# Side-chain replacements in a nanobody against chicken RMI2

The target is RecQ-mediated genome instability protein 2 (RMI2) from Gallus gallus: MAGEAASPPLKVLAAQLRAAGRGAGGTWRLSRTETGRAPLCLRAVWMQGTVLQVERGGGGSARLRDGSGHFTVLGVEDVPRGRPCLSAGKYVMVMGMVRACSPEPVLRAIKMTDLSENPVHEEMWGLEVEELHRVIP

The starting binder is a 119-residue nanobody: DVQLVESGGGLVQAGGSLRLSCAASGFTSDTYIFYWGRQAPGKGREWVSGIAVSSGRTAYASSVKGRFTISRDNAKNTLYLQMNNLKPEDTALYYCARRDLSTPFTAYWGQGTQVTVSS

The predicted pose of the binder on its target:
Amino acid sequence: MAGEAASPPLKVLAAQLRAAGRGAGGTWRLSRTETGRAPLCLRAVWMQGTVLQVERGGGGSARLRDGSGHFTVLGVEDVPRGRPCLSAGKYVMVMGMVRACSPEPVLRAIKMTDLSENPVHEEMWGLEVEELHRVIP
Amino acid sequence: DVQLVESGGGLVQAGGSLRLSCAASGFTSDTYIFYWGRQAPGKGREWVSGIAVSSGRTAYASSVKGRFTISRDNAKNTLYLQMNNLKPEDTALYYCARRDLSTPFTAYWGQGTQVTVSS
Repeated sequence: MAGEAASPPLKVLAAQLRAAGRGAGGTWRLSRTETGRAPLCLRAVWMQGTVLQVERGGGGSARLRDGSGHFTVLGVEDVPRGRPCLSAGKYVMVMGMVRACSPEPVLRAIKMTDLSENPVHEEMWGLEVEELHRVIP
Repeated sequence: DVQLVESGGGLVQAGGSLRLSCAASGFTSDTYIFYWGRQAPGKGREWVSGIAVSSGRTAYASSVKGRFTISRDNAKNTLYLQMNNLKPEDTALYYCARRDLSTPFTAYWGQGTQVTVSS
């Protein structure tokens, strides 16, 4: 559906993705009716989480958890800096394309970065996502 | 040309108080989070407190909650950290930082101000 401008990757929590609705053209949208703002379009997203489980082969996958829930990331062995992230207990940032939202969100990885060395990232992530959703048009 | 300049550090006895300031300049957007971090000698960085500029929401590390208060004066573009009931383990270089909401990794930080708490 050609009716929406492309937007930069959106920072989101797992629970927000899980609650996303389908829009026209097969896109996912995050409702913001509580603030009266237009829904946010979910194509490319940034997510952070702790790696719980890694499956090797076939491009690899990892299951992660943020403070709000679980999500799965596909293609983790094939992206830049993905391999250093592939250990249970690592705290990582993922940029990816949304492939599914429920019952558990699934992303196809585009970028990954190990954030484990600076705990500020994890401590601030929820506050950061919440604030972003309140300020973007 | 983003600058963050901390001040207000010094030597204080346990149980005392200090107020740190962070003057911010060179910013063209208000869509960010300010935070204070600290680093004791030979240790890693520790997050202390953050404030979301637009909503005013704050968060604190458990080790400082109830003793420290983060605040901001929007008119002066200045971030504050009020530190009460200081303990020797609060001794560290305290730095302020800004994280842009629109990027995953962009952060700016200052050089820091030393806080030393004597027993």

The site centres on a helical stretch of the target, where hydrophobic Val120, Met124, Leu127 and Val135 lie among acidic Glu123, Glu128, Glu130 and Glu131. The nanobody meets this stretch with all three binding loops (CDR1, CDR2 and CDR3) and framework Trp47. CDR3 also reaches target Lys11, in a loop, and Trp46, Met93 and Thr113, on strands.

All structures and binding effects described here are computed predictions, not experimental measurements. Numbering is sequential along each chain and follows no antibody scheme. Each variant is compared with the reference, the best design up to that point.

## T31F, S54K and L101F

Here T31F, S54K and L101F lower predicted binding. Binder Phe31 adds a contact with target Leu132, Lys54 reaches target Val135, and Phe101 keeps the leucine's partners. However, binder Thr103 loses its backbone hydrogen bond to target Lys11, so a disturbed CDR3 may outweigh the added packing. The starting design remains the reference.

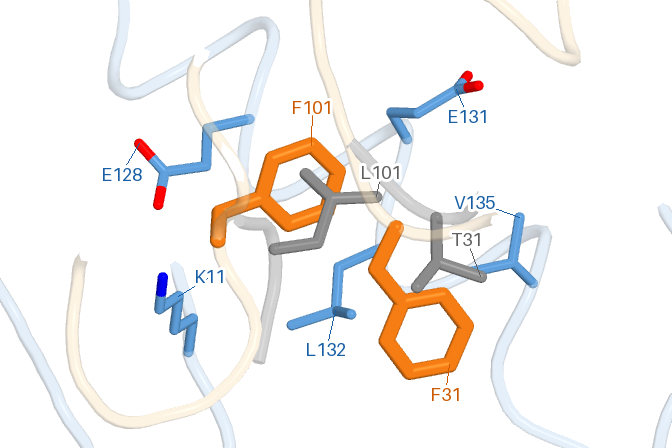
L101F and T31F are shown with old side chains in gray, new ones in orange, and target Lys11, Glu128, Glu131, Leu132 and Val135 in blue. Only one of the repeated predictions is pictured each time, with dashes for its possible hydrogen bonds; the text follows the consensus of the predictions, so the two can differ.

## A52M and S54V

A52M and S54V are predicted to improve binding slightly. In CDR2, Ala52 touches only target Glu131, whereas the longer Met52 also reaches Leu127. Binder Val54 trades the serine's backbone hydrogen bond to target Glu131 for contact with Val135. Both plausibly cover hydrophobic parts of the helix, and both are carried forward.

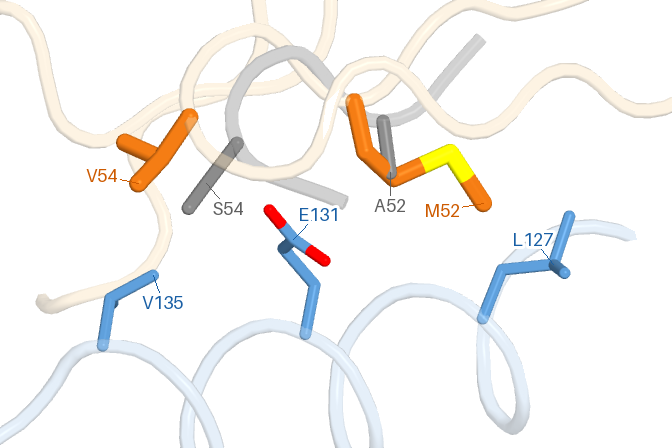
A52M and S54V are shown with target Leu127, Glu131 and Val135.

## I33A, M52Q and L101E

Relative to the reference, I33A, M52Q and L101E seem to strongly disfavor modelled complex formation, and are discarded. In the reference, binder Ile33, Met52 and Leu101 together cover target Met124, Leu127, Glu128, Glu131 and Leu132. The variant cannot be placed reliably, perhaps because it loses three hydrophobic side chains at once.

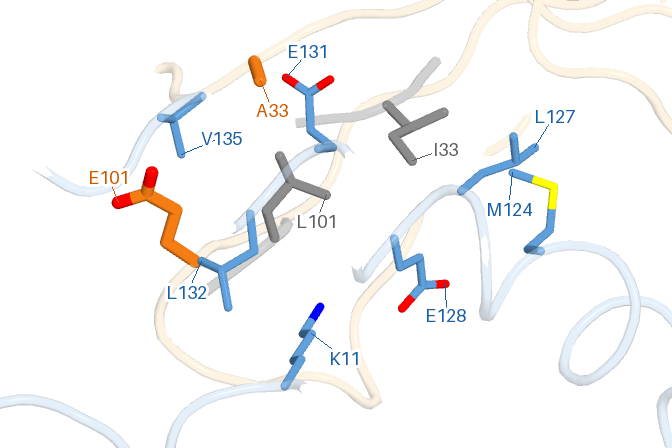
L101E and I33A are shown with target Lys11, Met124, Glu128 and Leu132.

## S55T, R57K and A107W

Here S55T, R57K and A107W raise predicted binding slightly, and all are kept. Binder Thr55 preserves the serine's hydrogen bonds to target Glu131 and adds packing against Glu130 and Glu131. Binder Lys57 retains the arginine's salt bridge to target Glu130 and also lies against Leu127. CDR3 position 107 has no stable partner before or after. The pose shifts, which further obscures each replacement's share.

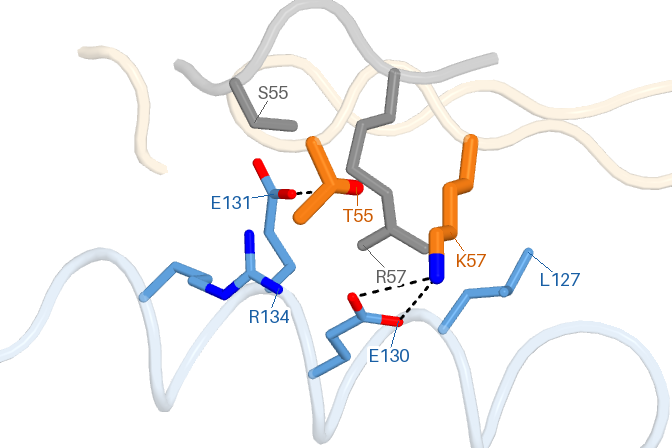
R57K and S55T are shown with target Leu127, Glu130, Glu131 and Arg134.

## M52A, T58A and R99Q

M52A, T58A and R99Q are expected to make little difference to binding, so the reference stands. Binder Ala52 keeps only target Glu131 of the methionine's partners, Gln99 in CDR3 loses the salt bridge to target Glu128, and binder position 58 stays peripheral. New contacts, including a hydrogen bond from binder Tyr35 to target Glu128, may compensate.

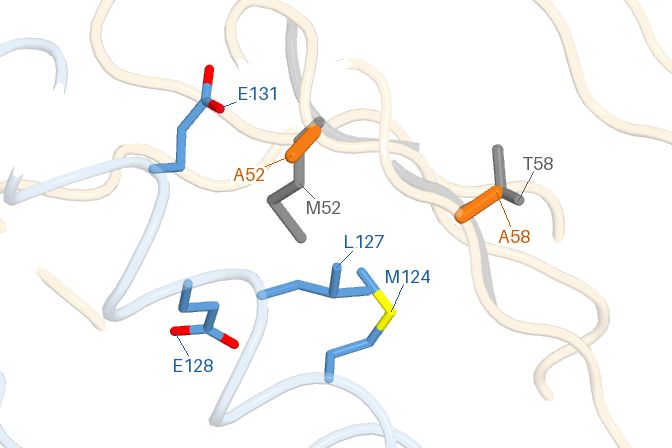
M52A and T58A are shown with target Met124, Leu127, Glu128 and Glu131.

## M52I, R99Q and L101A

Compared with the reference, M52I, R99Q and L101A strongly disfavor predicted complex formation, and are dropped. No dependable pose emerges. The replacements remove the charge that pairs with target Glu128 and shorten two side chains resting on the helix, a combined loss that may be too large to absorb.

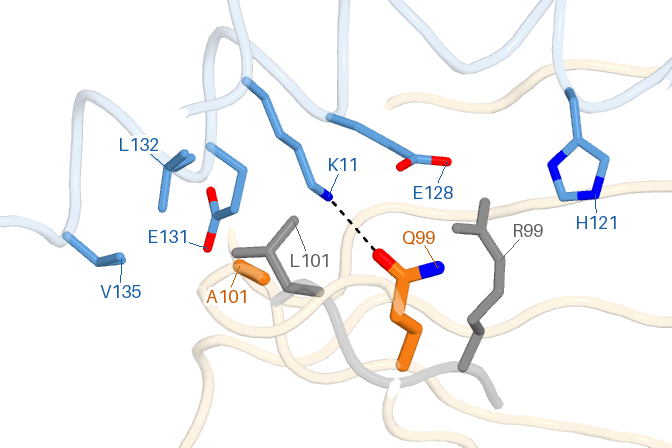
L101A and R99Q are shown with target Lys11, Glu128, Glu131 and Leu132.

## D30S, V53A and T58A

Here D30S, V53A and T58A raise computed binding slightly and enter the reference. Binder Asp30 only grazes target Glu131 and Val135, and Ser30 makes no lasting contact. Binder Ala53 keeps the backbone hydrogen bond to target Glu131, while Ala58 remains marginal. The contacts do not explain the gain, although removing a negative charge near an acidic helix could help.

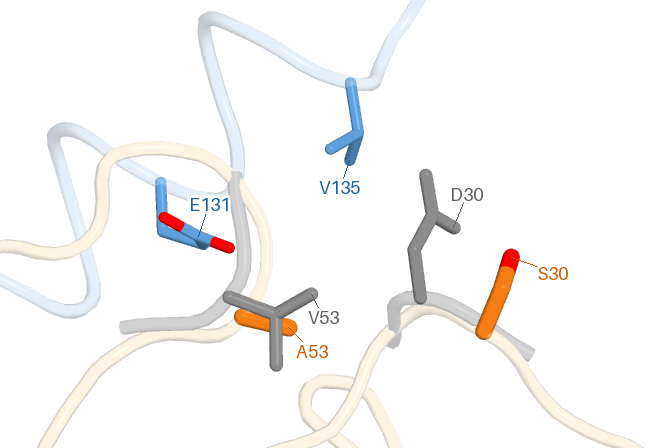
V53A and D30S are shown with target Glu131 and Val135.

## G50L, M52W and T55N

G50L, M52W and T55N are predicted to impair binding severely, and none is kept. In the reference, binder Gly50 skims target Met124, Met52 lies along the helix, and Thr55 hydrogen-bonds to target Glu131. The variant has no trustworthy pose, so crowding of CDR2 by the bulkier residues is only an inference.

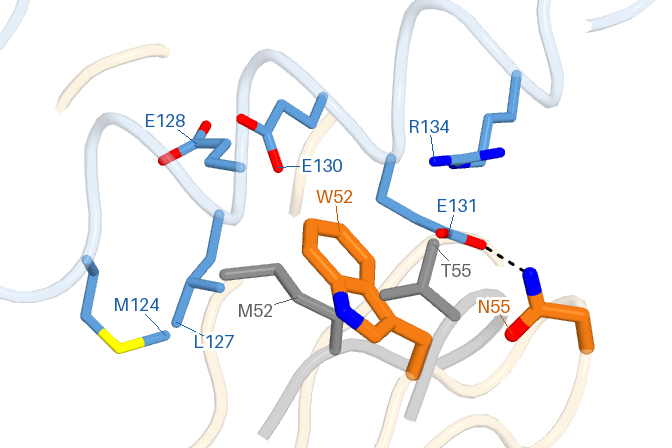
M52W and T55N are shown with target Met124, Leu127, Glu128 and Glu131.

## I33A, M52I and K57R

Relative to the reference, I33A, M52I and K57R seem to disfavor complex formation, although this prediction is uncertain. Binder Ala33 nearly loses contact with target Glu128, and Ile52 misses target Met124 and Glu128, which methionine reaches. Binder Arg57 keeps the salt bridge to target Glu130, but nearby Thr55 loses its hydrogen bonds to target Glu131, a possible cost. The reference is unchanged.

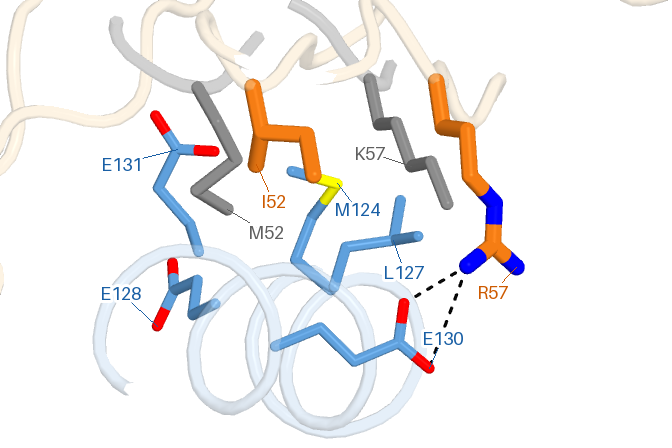
M52I and K57R are shown with target Met124, Leu127, Glu128, Glu130 and Glu131.

## T31R, L101E and F105L

Here T31R, L101E and F105L raise predicted binding, and all are carried forward. In CDR3, Glu101 gives up the leucine's helix packing and backbone hydrogen bond to target Lys11, forming a salt bridge with that lysine instead. Binder Leu105 settles against target Thr113, which phenylalanine only brushes, and binder Trp107 now meets target Val120. Binder Arg31 loses the threonine's contact with target Val135. Charge pairing and a better-seated CDR3 are plausible causes, though neither is isolated.

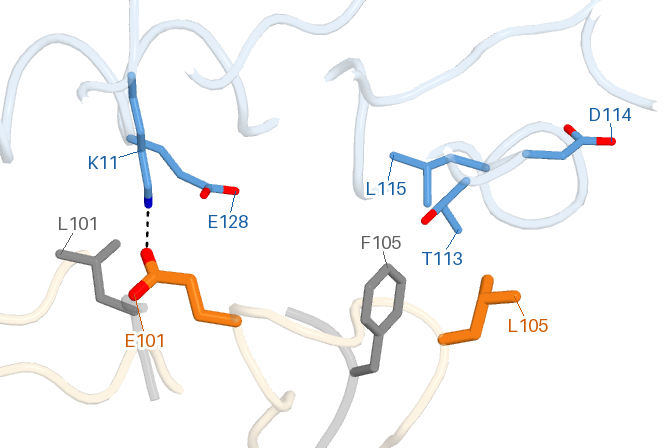
L101E and F105L are shown with target Lys11, Thr113 and Glu128, with the old binder laid onto the new pose.

## Y35I, G56N and W107S

Y35I, G56N and W107S are expected to impair binding greatly, and are rejected. Binder Tyr35 spans target Val120 and Met124, whereas isoleucine reaches only Met124. Binder Ser107 loses the tryptophan's contact with the same valine, and position 56 has no steady partner either way. Removing two aromatic rings from this hydrophobic patch may explain the decline.

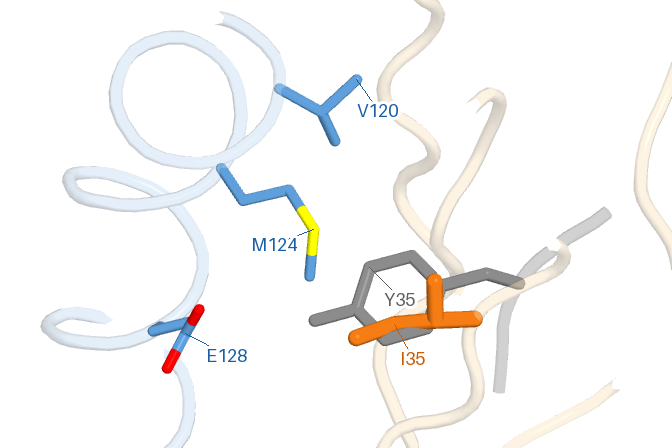
Y35I is shown with target Val120, Met124 and Glu128.

## S29F, M52A and W107F

Against the reference, S29F, M52A and W107F strongly disfavor modelled complex formation, and are not kept. Binder position 29 stays out of contact, and Phe107 retains target Val120 while adding His121. Binder Ala52 no longer reaches target Leu127 or Glu128, and binder Thr55 loses its hydrogen bonds to target Glu131. Because M52A is tolerated in an earlier combination, any cost it carries appears to depend on context.

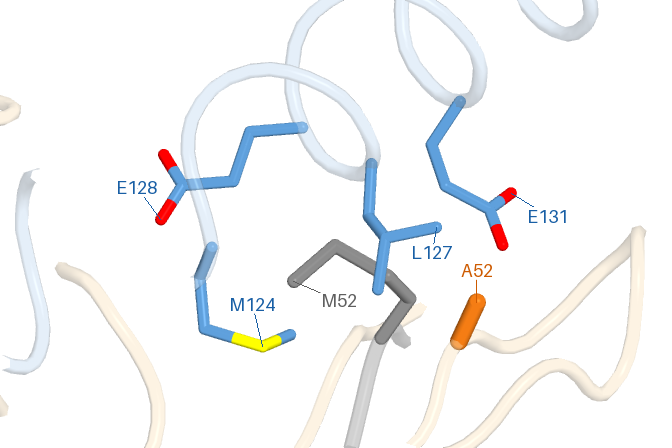
M52A is shown with target Met124, Leu127, Glu128 and Glu131.

## G50S and V54N

Here G50S and V54N lower predicted binding sharply, so the reference stands. Binder Ser50 rests on target Met124, which glycine scarcely touches. Binder Asn54 loses the valine's packing against target Glu131 and Val135, along with its backbone hydrogen bond to Glu131. The pose shifts and CDR1 gains contacts, apparently without making up for the loosened CDR2.

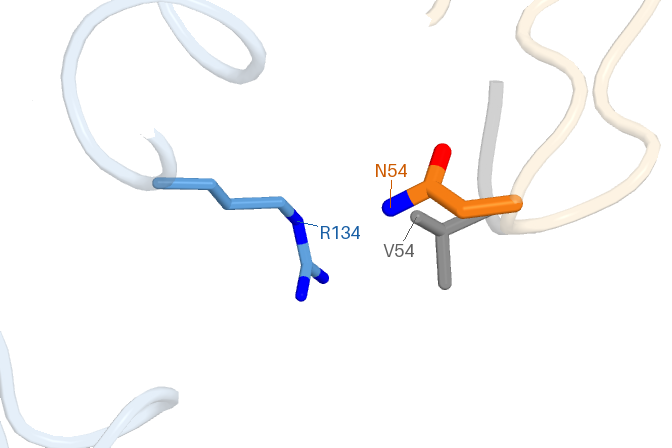
V54N is shown with target Arg134, with the old binder laid onto the new pose.

## M52K and T55K

M52K and T55K are predicted to impair binding severely, and are discarded. No reliable pose results. Although the helix is acidic, lysine may be a poor substitute both for binder Met52, which covers hydrophobic target Leu127, and for binder Thr55, whose short hydroxyl side chain bonds to target Glu131.

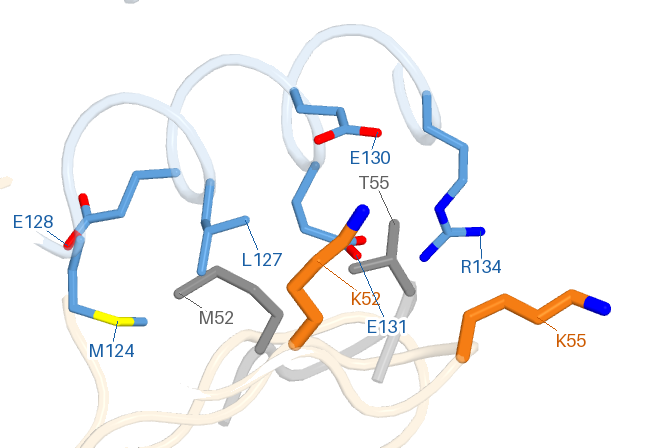
M52K and T55K are shown with target Leu127, Glu128, Glu130 and Glu131.

## G50Y, M52D and L105H

Relative to the reference, G50Y, M52D and L105H strongly disfavor predicted complex formation, and none is retained. With no credible pose, the causes are conjectural. Binder Tyr50 may crowd target Met124, binder Asp52 may repel target Glu128 and Glu131, and binder His105 may fit target Thr113 less well than leucine.

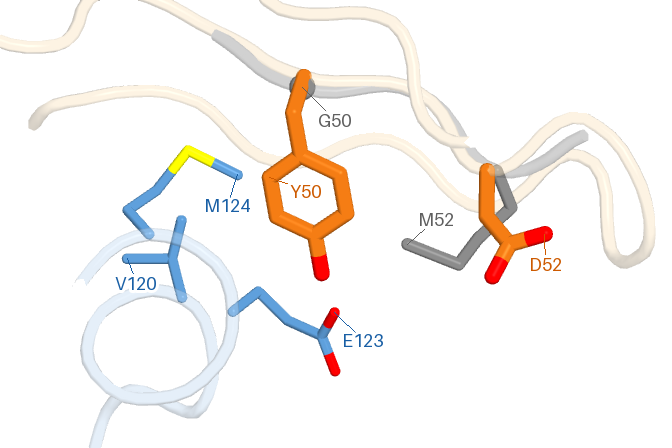
M52D and G50Y are shown with target Val120, Glu123 and Met124, with the old binder laid onto the new pose.

## The resulting design and the target's preferences

The best design is the variant that introduces T31R, L101E and F105L, and it inherits D30S, A52M, V53A, S54V, S55T, R57K, T58A and A107W. It is predicted to bind far better than the starting nanobody, and its interface is modelled with confidence.

Its sequence is: DVQLVESGGGLVQAGGSLRLSCAASGFTSSRYIFYWGRQAPGKGREWVSGIMAVTGKAAYASSVKGRFTISRDNAKNTLYLQMNNLKPEDTALYYCARRDESTPLTWYWGQGTQVTVSS

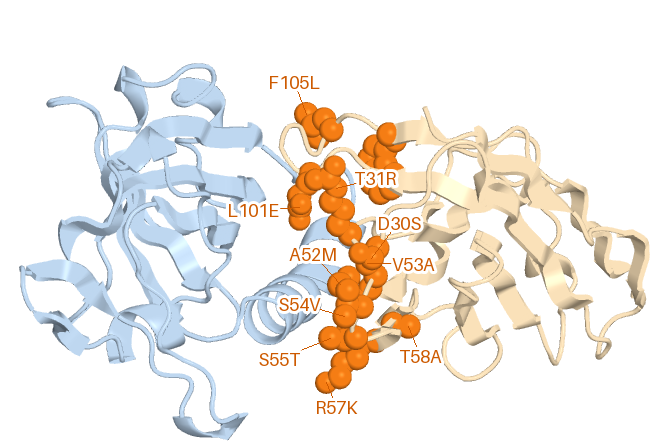
The final complex is shown with the target in pale blue, the binder in pale orange, and side chains that differ from the start as orange spheres.

The predictions favor a binder that covers the helix's hydrophobic residues while pairing with its glutamates. In CDR2, this means flexible, nonpolar Met52 over target Leu127 and Val54 against target Val135. The backbone of binder positions 53 to 55 and a small hydroxyl side chain at 55 hold target Glu131, while a positive residue at binder position 57 pairs with target Glu130.

In CDR3, the favored design pairs Glu101 with target Lys11 and Arg99 with target Glu128, although one variant loses the latter bridge without net cost. Binder Pro104 and Leu105 cover target Thr113, binder Ile33 rests on target Glu128, and the binder's aromatic Tyr35 and Trp107 join framework Trp47 around target Val120.

The predictions disfavor combinations that enlarge binder Gly50, put charge or great bulk at 52, replace Val54 with asparagine, remove the hydroxyl at 55, or strip several hydrophobic contacts together. Every variant carries more than one replacement, so these preferences are better supported for combinations than for single residues.